The target is a bacterial DUF2190 domain-containing protein, or possibly one domain of it. The site spans strands and loops and is rich in acidic side chains.

Target sequence: MTALTEDKQIELQDGVEKAFPVAASQKIFGGALACVNAAGYALEGSDTAALIFQGIAMNQKDNSSGANGDLDVVIRRKGLVKVILDTAITQANVGDKVYLVDDQTVDVVGETTNDILCGVIVGYIDSTHAWIDIEPAVNQAS

Starting antibody Fv: VH: EVQLQQSGAEVVRSGASVKLSCTASGFSISNYYMHWVKQRPEKGLEWIGWIFGETEIIYVPKFQGKATMTADTSSNTAYLQLSSLTSEDTAVYYCNARLGLFGGKAEYWGQGTLVTVSA VL: DIVMTQSQKFMSTSVGDRVSITCKASQNIRYKLAWYQQKPGQSPKLMIYSADKRYTGVPDRFTGSGSGTDFTLTISNMQSEDLADYFCQQAFNYPWTFGAGTKLELK

Folding the sequences together gives this model.
Amino acid sequence: MTALTEDKQIELQDGVEKAFPVAASQKIFGGALACVNAAGYALEGSDTAALIFQGIAMNQKDNSSGANGDLDVVIRRKGLVKVILDTAITQANVGDKVYLVDDQTVDVVGETTNDILCGVIVGYIDSTHAWIDIEPAVNQAS
Amino acid sequence: EVQLQQSGAEVVRSGASVKLSCTASGFSISNYYMHWVKQRPEKGLEWIGWIFGETEIIYVPKFQGKATMTADTSSNTAYLQLSSLTSEDTAVYYCNARLGLFGGKAEYWGQGTLVTVSA
Amino acid sequence: DIVMTQSQKFMSTSVGDRVSITCKASQNIRYKLAWYQQKPGQSPKLMIYSADKRYTGVPDRFTGSGSGTDFTLTISNMQSEDLADYFCQQAFNYPWTFGAGTKLELK
Repeated sequence: MTALTEDKQIELQDGVEKAFPVAASQKIFGGALACVNAAGYALEGSDTAALIFQGIAMNQKDNSSGANGDLDVVIRRKGLVKVILDTAITQANVGDKVYLVDDQTVDVVGETTNDILCGVIVGYIDSTHAWIDIEPAVNQAS
Repeated sequence: EVQLQQSGAEVVRSGASVKLSCTASGFSISNYYMHWVKQRPEKGLEWIGWIFGETEIIYVPKFQGKATMTADTSSNTAYLQLSSLTSEDTAVYYCNARLGLFGGKAEYWGQGTLVTVSA
Repeated sequence: DIVMTQSQKFMSTSVGDRVSITCKASQNIRYKLAWYQQKPGQSPKLMIYSADKRYTGVPDRFTGSGSGTDFTLTISNMQSEDLADYFCQQAFNYPWTFGAGTKLELK
């Protein structure tokens, strides 16, 4: 029997931030757009196959000399983040999905290879900068 | 056909100014970062800056005060003005249109304009 | 400013050879490196971006490699039309800067 028959005491977190073990030989800067690889270890965001976007790294973690999971990084999974656009945008791009280029740079549809969603544009700043909402991308996991 | 056509070679006196043009056909410059690049023999390539639209401009600090970039999107033309010319300004100047900041996307180059500064 | 160093100004080669051109950055630029080809009397032509990605229309014999500070452009099966100047350029921080170039010449 798998369904509850009485009240359960629940371990709970608010889910805004979560610690992830860092991949071997990786350095992650605070403020980075961050992913996990196929093995589930955190690393900087990039246009690389099999990465899954997780959010924004809250602090630098330098696992350059370490094995998988020797350090953890706290990743913030909600919020608006200012990012760099590789392809020029205008006010008309508000509402558009954006995809990872690197740990601070994103691009519009049709301009990346692996199309790793990292957010939706919610604010235009100039042709090279926008506010993005990361929560839609974090919620689409796998 | 996509093309960036630059204005012809210039011979100008030291202390004068010159204004170079770069006209696009086959695409609108309003959608591209319009870069300018200086090339001297033996000194290689130096990035001057870019203009996007008519108002968003980045200069390399050494070219502030020397170079002025403008653009007229209605004529599909970018301009580079060089002021207070010296022998150090003798070079070929390229315009370069880029769809993205970091490469890999559409990128076009003009044929270059030789500017020669006479004493 | 980030200094891009191409230690060899000239390289002698022959058709069919494998040629490697190196570029060293004065600081970690990760993978933010491009390679340009320039033939006499012509404008530069983008060959490689993001350290190892070929631009549209660039033949398979051109290969970029490296990350961080040490980068290499390799031309396998060298062809006569590949005789040119080759420049690296970083796009990690403003101002974007170029190497001084490496000229390929016939032996």

Numbering runs sequentially along each chain. Binder residues are marked VH or VL, and all others belong to the target. Every structure and outcome here comes from computer prediction, with nothing measured in an assay.

## Candidate 1: VH E56Y and L101R

VH Glu56, in CDR-H2, hydrogen-bonds to Ser127 and sits near the like-charged Asp126. VH Leu101, in CDR-H3, bonds to Asp86 through its backbone and contacts Thr128. Once both are mutated, the predicted interaction is weaker than in the starting design. The model cannot place this variant reliably, and neither mutation can be blamed individually.

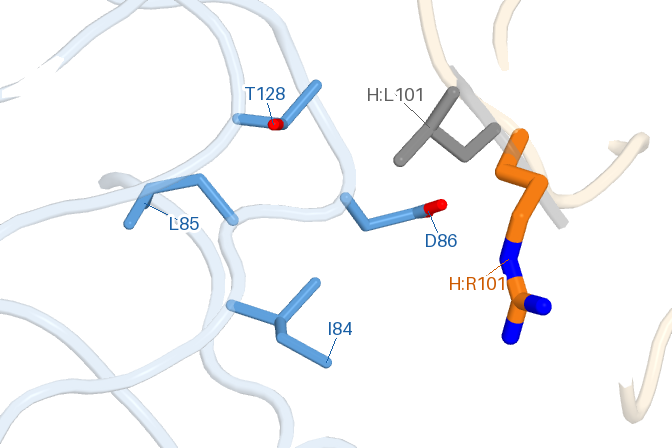
VH L101R overlaid on the earlier pose near Ile84, Leu85, Asp86 and Thr128, with the old side chain gray, the new one orange and target residues blue. The close-ups each come from a single predicted structure, whose polar contacts are dashed; the text follows the consensus of the predictions, so the two can differ.

## Candidate 2: VH G103L

VH Gly103, in CDR-H3, only grazes Asp86. Compared with the starting design, leucine here produces looser predicted binding. No dependable pose emerges, so contacts cannot explain the loss.

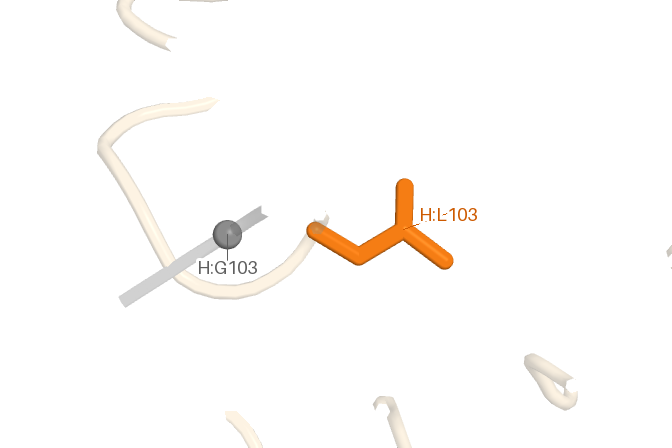
VH G103L, with no target residue close enough to draw.

## Candidate 3: VL Y31F

VL Tyr31, in CDR-L1, rests against Asp102. If it becomes phenylalanine, expected binding goes down. The pose is uncertain, but the only group removed is a hydroxyl, which plausibly suits the neighboring carboxylate.

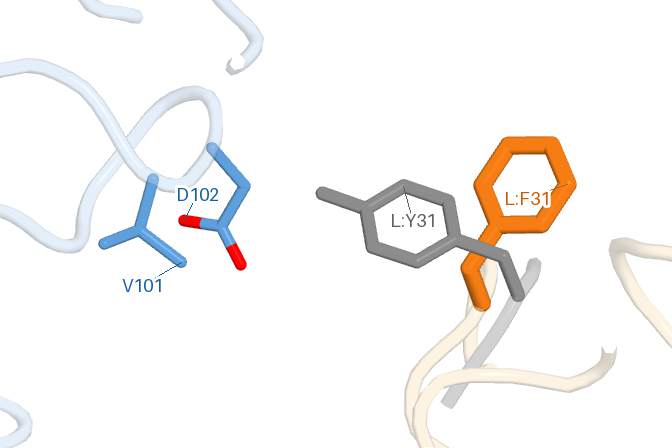
VL Y31F beside Val101 and Asp102.

## Candidate 4: VH L101F

VH Leu101 holds Asp86 by its backbone and touches Thr128. With phenylalanine, the Fv is predicted to bind more loosely, with no clear placement. A larger, rigid ring may disturb the close backbone approach to Asp86.

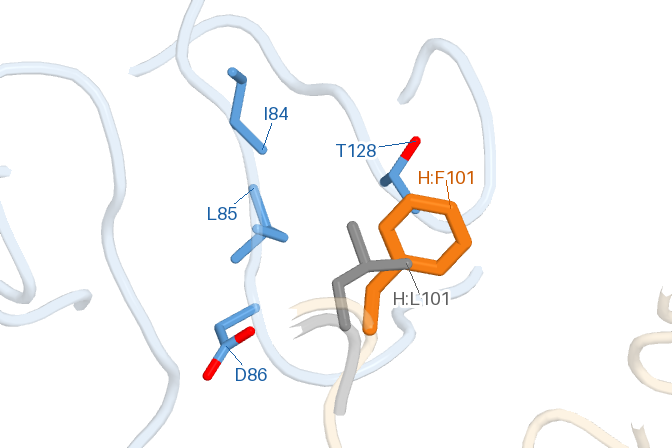
VH L101F with Ile84, Leu85, Asp86 and Thr128.

## Candidate 5: VH F52S and G100N

VH Phe52, in CDR-H2, lies against Ala88 and Ser127, while VH Gly100, in CDR-H3, brushes Asp86 and Thr87. The modelled consequence for complex formation is a loss, and the pose is unresolved. Removing the ring or crowding the glycine position could each be responsible.

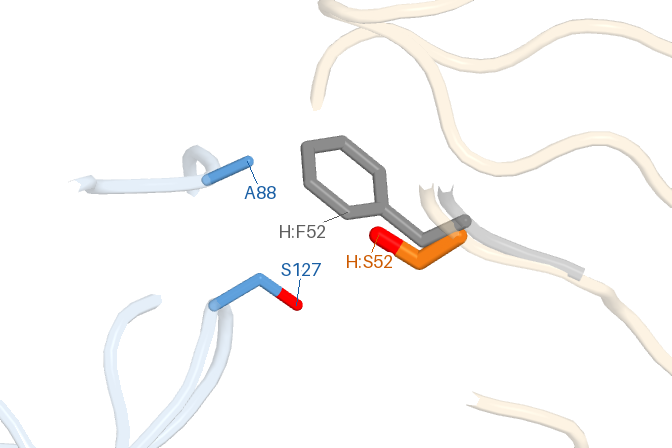
VH F52S overlaid on the earlier pose near Ala88 and Ser127.

## Candidate 6: VH Y33W

VH Tyr33, in CDR-H1, contacts Ala88 and Thr128 and hydrogen-bonds to Ser127, including its backbone. Tryptophan greatly helps predicted binding, making this the best design so far.

VH Trp33 gives up the bond to the Ser127 backbone but keeps one to that residue, and it covers Asp86, Thr87, Ala88, Ser127 and Thr128. The broad indole probably suits these small side chains, bridging two target loops while still offering a hydrogen-bond donor.

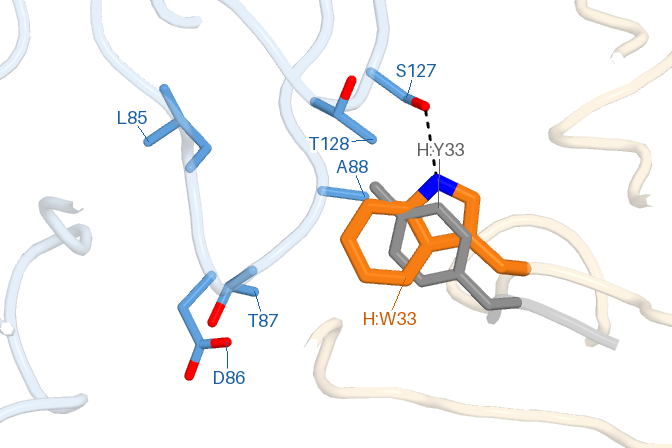
VH Y33W against Asp86, Thr87, Ala88, Ser127 and Thr128.

## Candidate 7: VH F52Y and VL Y31A

VH Phe52 contacts Ala88 and Ser127, and VL Tyr31 now hydrogen-bonds to Asp102. Once both mutations are made, the predicted interaction is severely undermined, leaving no trustworthy pose. Alanine cannot supply that hydrogen bond, though the added hydroxyl at VH 52 may also contribute.

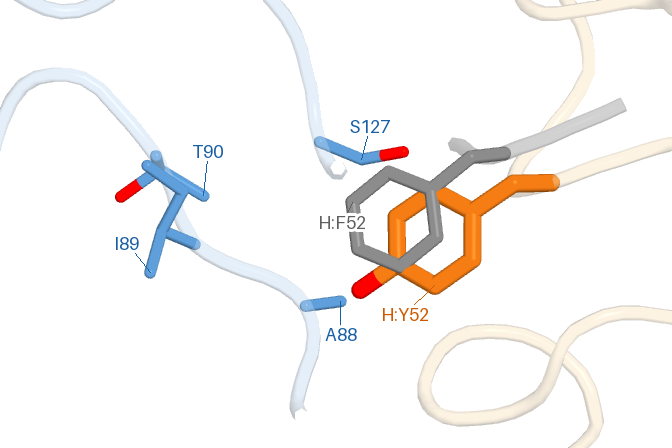
VH F52Y near Ala88, Ile89, Thr90 and Ser127.

## Candidate 8: VH W33V and G100L

VH Trp33 spans two target loops, and VH Gly100 lightly touches Asp86. Against the best design so far, this pair produces much looser computed binding and no reliable pose. Valine is probably too small to replace the indole, but the leucine's effect cannot be separated out.

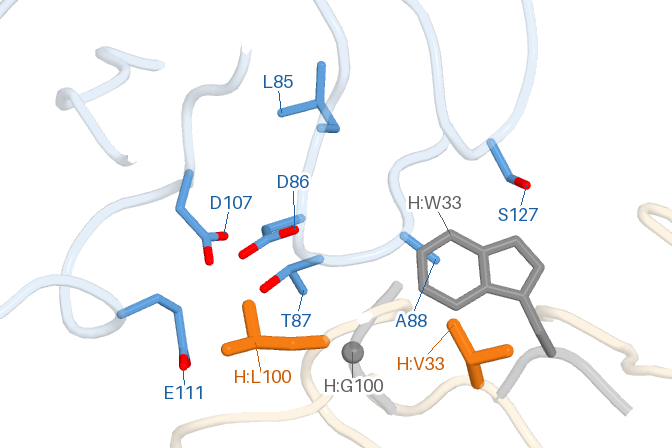
VH W33V and G100L around Asp86, Thr87, Ala88 and Ser127.

## Candidate 9: VH F52E

VH Phe52 leans on Ala88 and Ser127. If it becomes glutamate, expected binding drops sharply. The model settles on no pose, but trading a nonpolar ring for negative charge is likely a poor match for an acidic site.

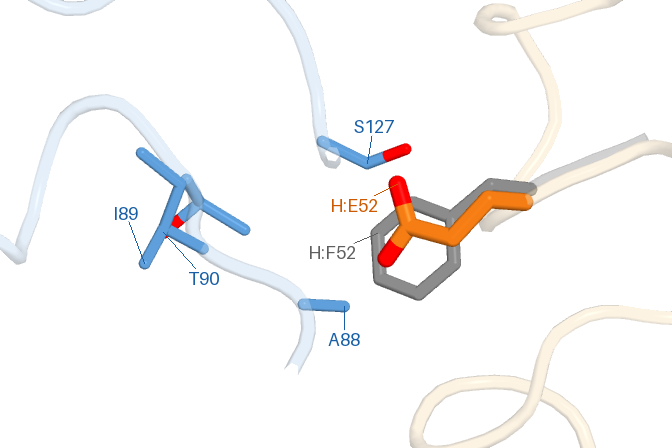
VH F52E overlaid on the earlier pose near Ala88, Thr90 and Ser127.

## Candidate 10: VL K32L

VL Lys32, in CDR-L1, forms a salt bridge with Asp102. With leucine, the Fv is predicted to bind about as well as the best design so far, and lysine stays. Leucine makes no lasting contact, suggesting that the bridge adds little, perhaps because VL Tyr31 also engages Asp102.

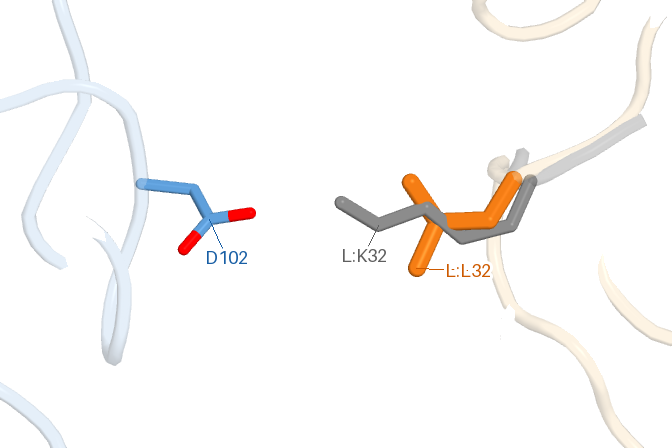
VL K32L with Asp102.

## Candidate 11: VH L99P and L101R

VH Leu99, in CDR-H3, skims Asp86, Thr87 and Ala88, while VH Leu101 contacts Asp86 and bonds to it through the backbone. The modelled consequence is a large loss, with no credible pose. Proline may distort the loop, or arginine may fit poorly despite its complementary charge. Neither is tested alone.

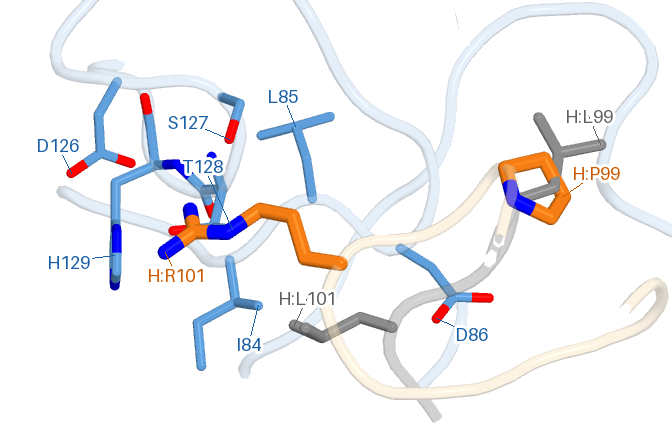
VH L99P and L101R overlaid on the earlier pose near Asp86, Asp126, Ser127 and Thr128.

## Candidate 12: VH G103L

In the design carrying VH Trp33, VH Gly103 has no consistent target contact. Leucine helps predicted binding and joins the best design so far.

VH Leu103 bonds to Asp86 through its backbone and nestles against Asp86 and Val101, and VH Phe102 gains contact with Val101 too. The same mutation hurts in candidate 2, which differs only at VH 33. Tryptophan may therefore steady a pose in which leucine can reach the nonpolar valine.

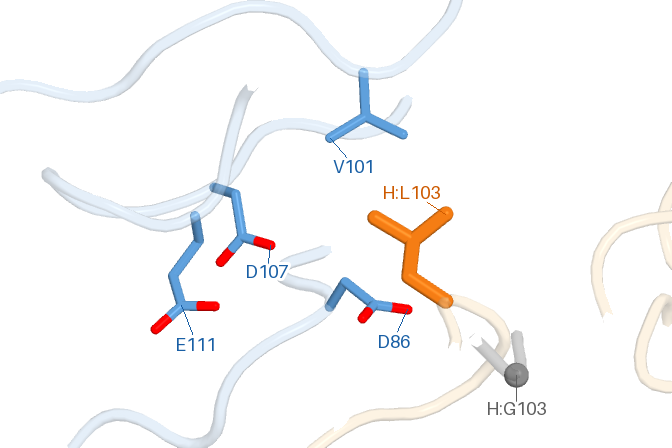
VH G103L with Asp86, Val101, Asp107 and Glu111.

## Candidate 13: VH L99F

VH Leu99 makes only glancing contact with Asp86, Thr87 and Ala88. Once it becomes phenylalanine, the predicted interaction is essentially preserved, and the mutation is not kept. The ring meets Thr87, and VH Lys105 gains a hydrogen bond to Thr87 and a salt bridge with Glu111. Extra contacts do not guarantee a gain.

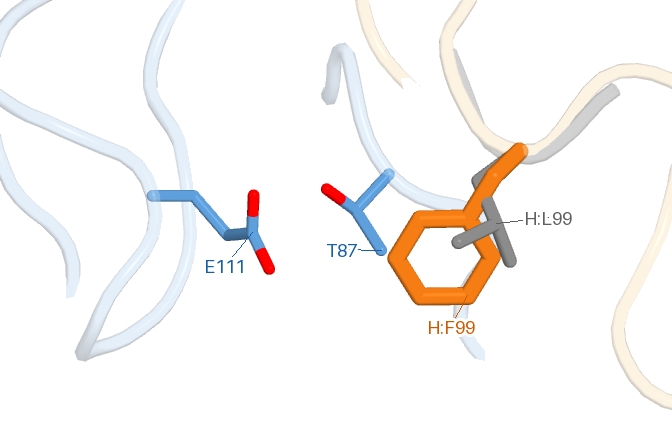
VH L99F near Thr87 and Glu111.

## Candidate 14: VH I57T and L99K

VH Ile57, in CDR-H2, has no persistent target contact, and VH Leu99 just reaches Asp86, Thr87 and Ala88. Together the mutations produce tighter predicted binding, and both are carried forward.

VH Thr57 stays clear of the target, and VH Lys99 remains at its edge. VH Lys105 gains the same bonds as in candidate 13, so those alone do not explain the improvement. Added positive charge near an acidic surface might help, but neither mutation can be credited separately.

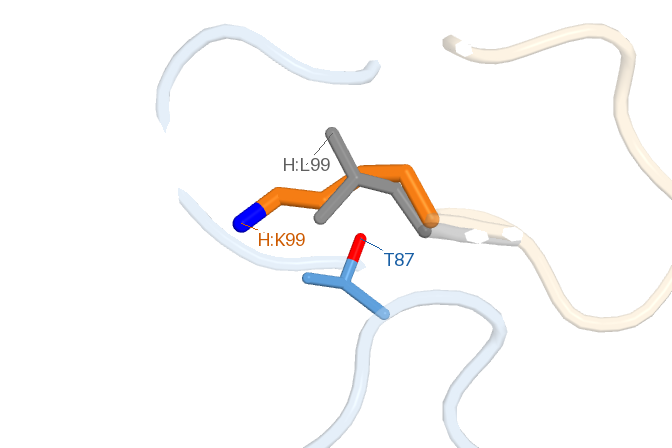
VH L99K beside Thr87.

## Candidate 15: VH R98K

VH Arg98, in CDR-H3, makes no regular contact with the target. If it becomes lysine, expected binding stays flat, and arginine is retained. Lysine also stays off the target and keeps the charge, which probably explains the tolerance.

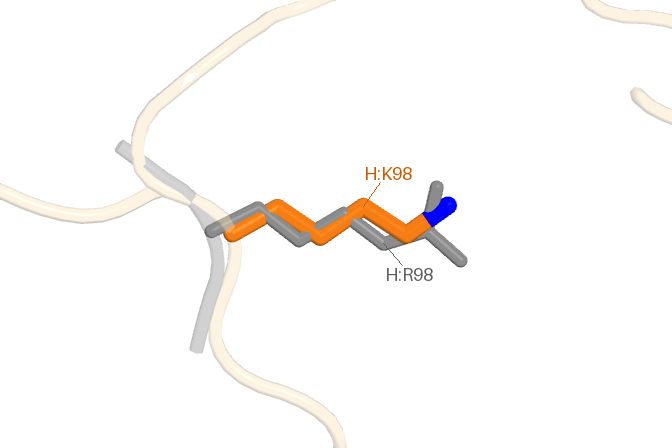
VH R98K, with no target residue within drawing range.

## The resulting design

Candidate 14 is the best overall, carrying VH Y33W, I57T, L99K and G103L. Its interface is modelled with confidence, and its predicted binding is far better than the starting design's.

Final sequence: VH: EVQLQQSGAEVVRSGASVKLSCTASGFSISNYWMHWVKQRPEKGLEWIGWIFGETETIYVPKFQGKATMTADTSSNTAYLQLSSLTSEDTAVYYCNARKGLFLGKAEYWGQGTLVTVSA VL: DIVMTQSQKFMSTSVGDRVSITCKASQNIRYKLAWYQQKPGQSPKLMIYSADKRYTGVPDRFTGSGSGTDFTLTISNMQSEDLADYFCQQAFNYPWTFGAGTKLELK

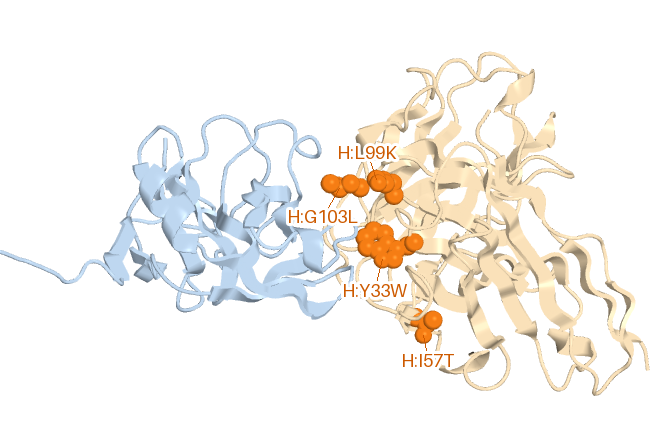
The final complex, with the target pale blue, the binder pale orange and mutated side chains as orange spheres.

## What this target wants

The predictions favor tryptophan at VH 33, bridging the Asp86 and Ser127 loops, flanked by aromatic VH Trp50 and Phe52. VH Glu56 adds hydrogen bonds to Ser127. The backbone of VH 101–103 grips Asp86, with leucine preferred at VH 101 and, given VH Trp33, at VH 103, which joins VH Phe102 against Val101.

Charged and polar groups meet the acids: VH Lys105 pairs with Asp86, Asp107 and Glu111, VL Arg30 with Glu44 and Asp103, and VL Tyr31 with Asp102. VL 32 and VH 98 and 99 tolerate some change.

The predictions argue against negative charge at VH 52, phenylalanine at VH 101 and losing the VL Tyr31 hydroxyl. Enlarging VH Gly100, or placing proline at VH 99 or arginine at VH 101, also looks risky, though these appear only in paired mutations.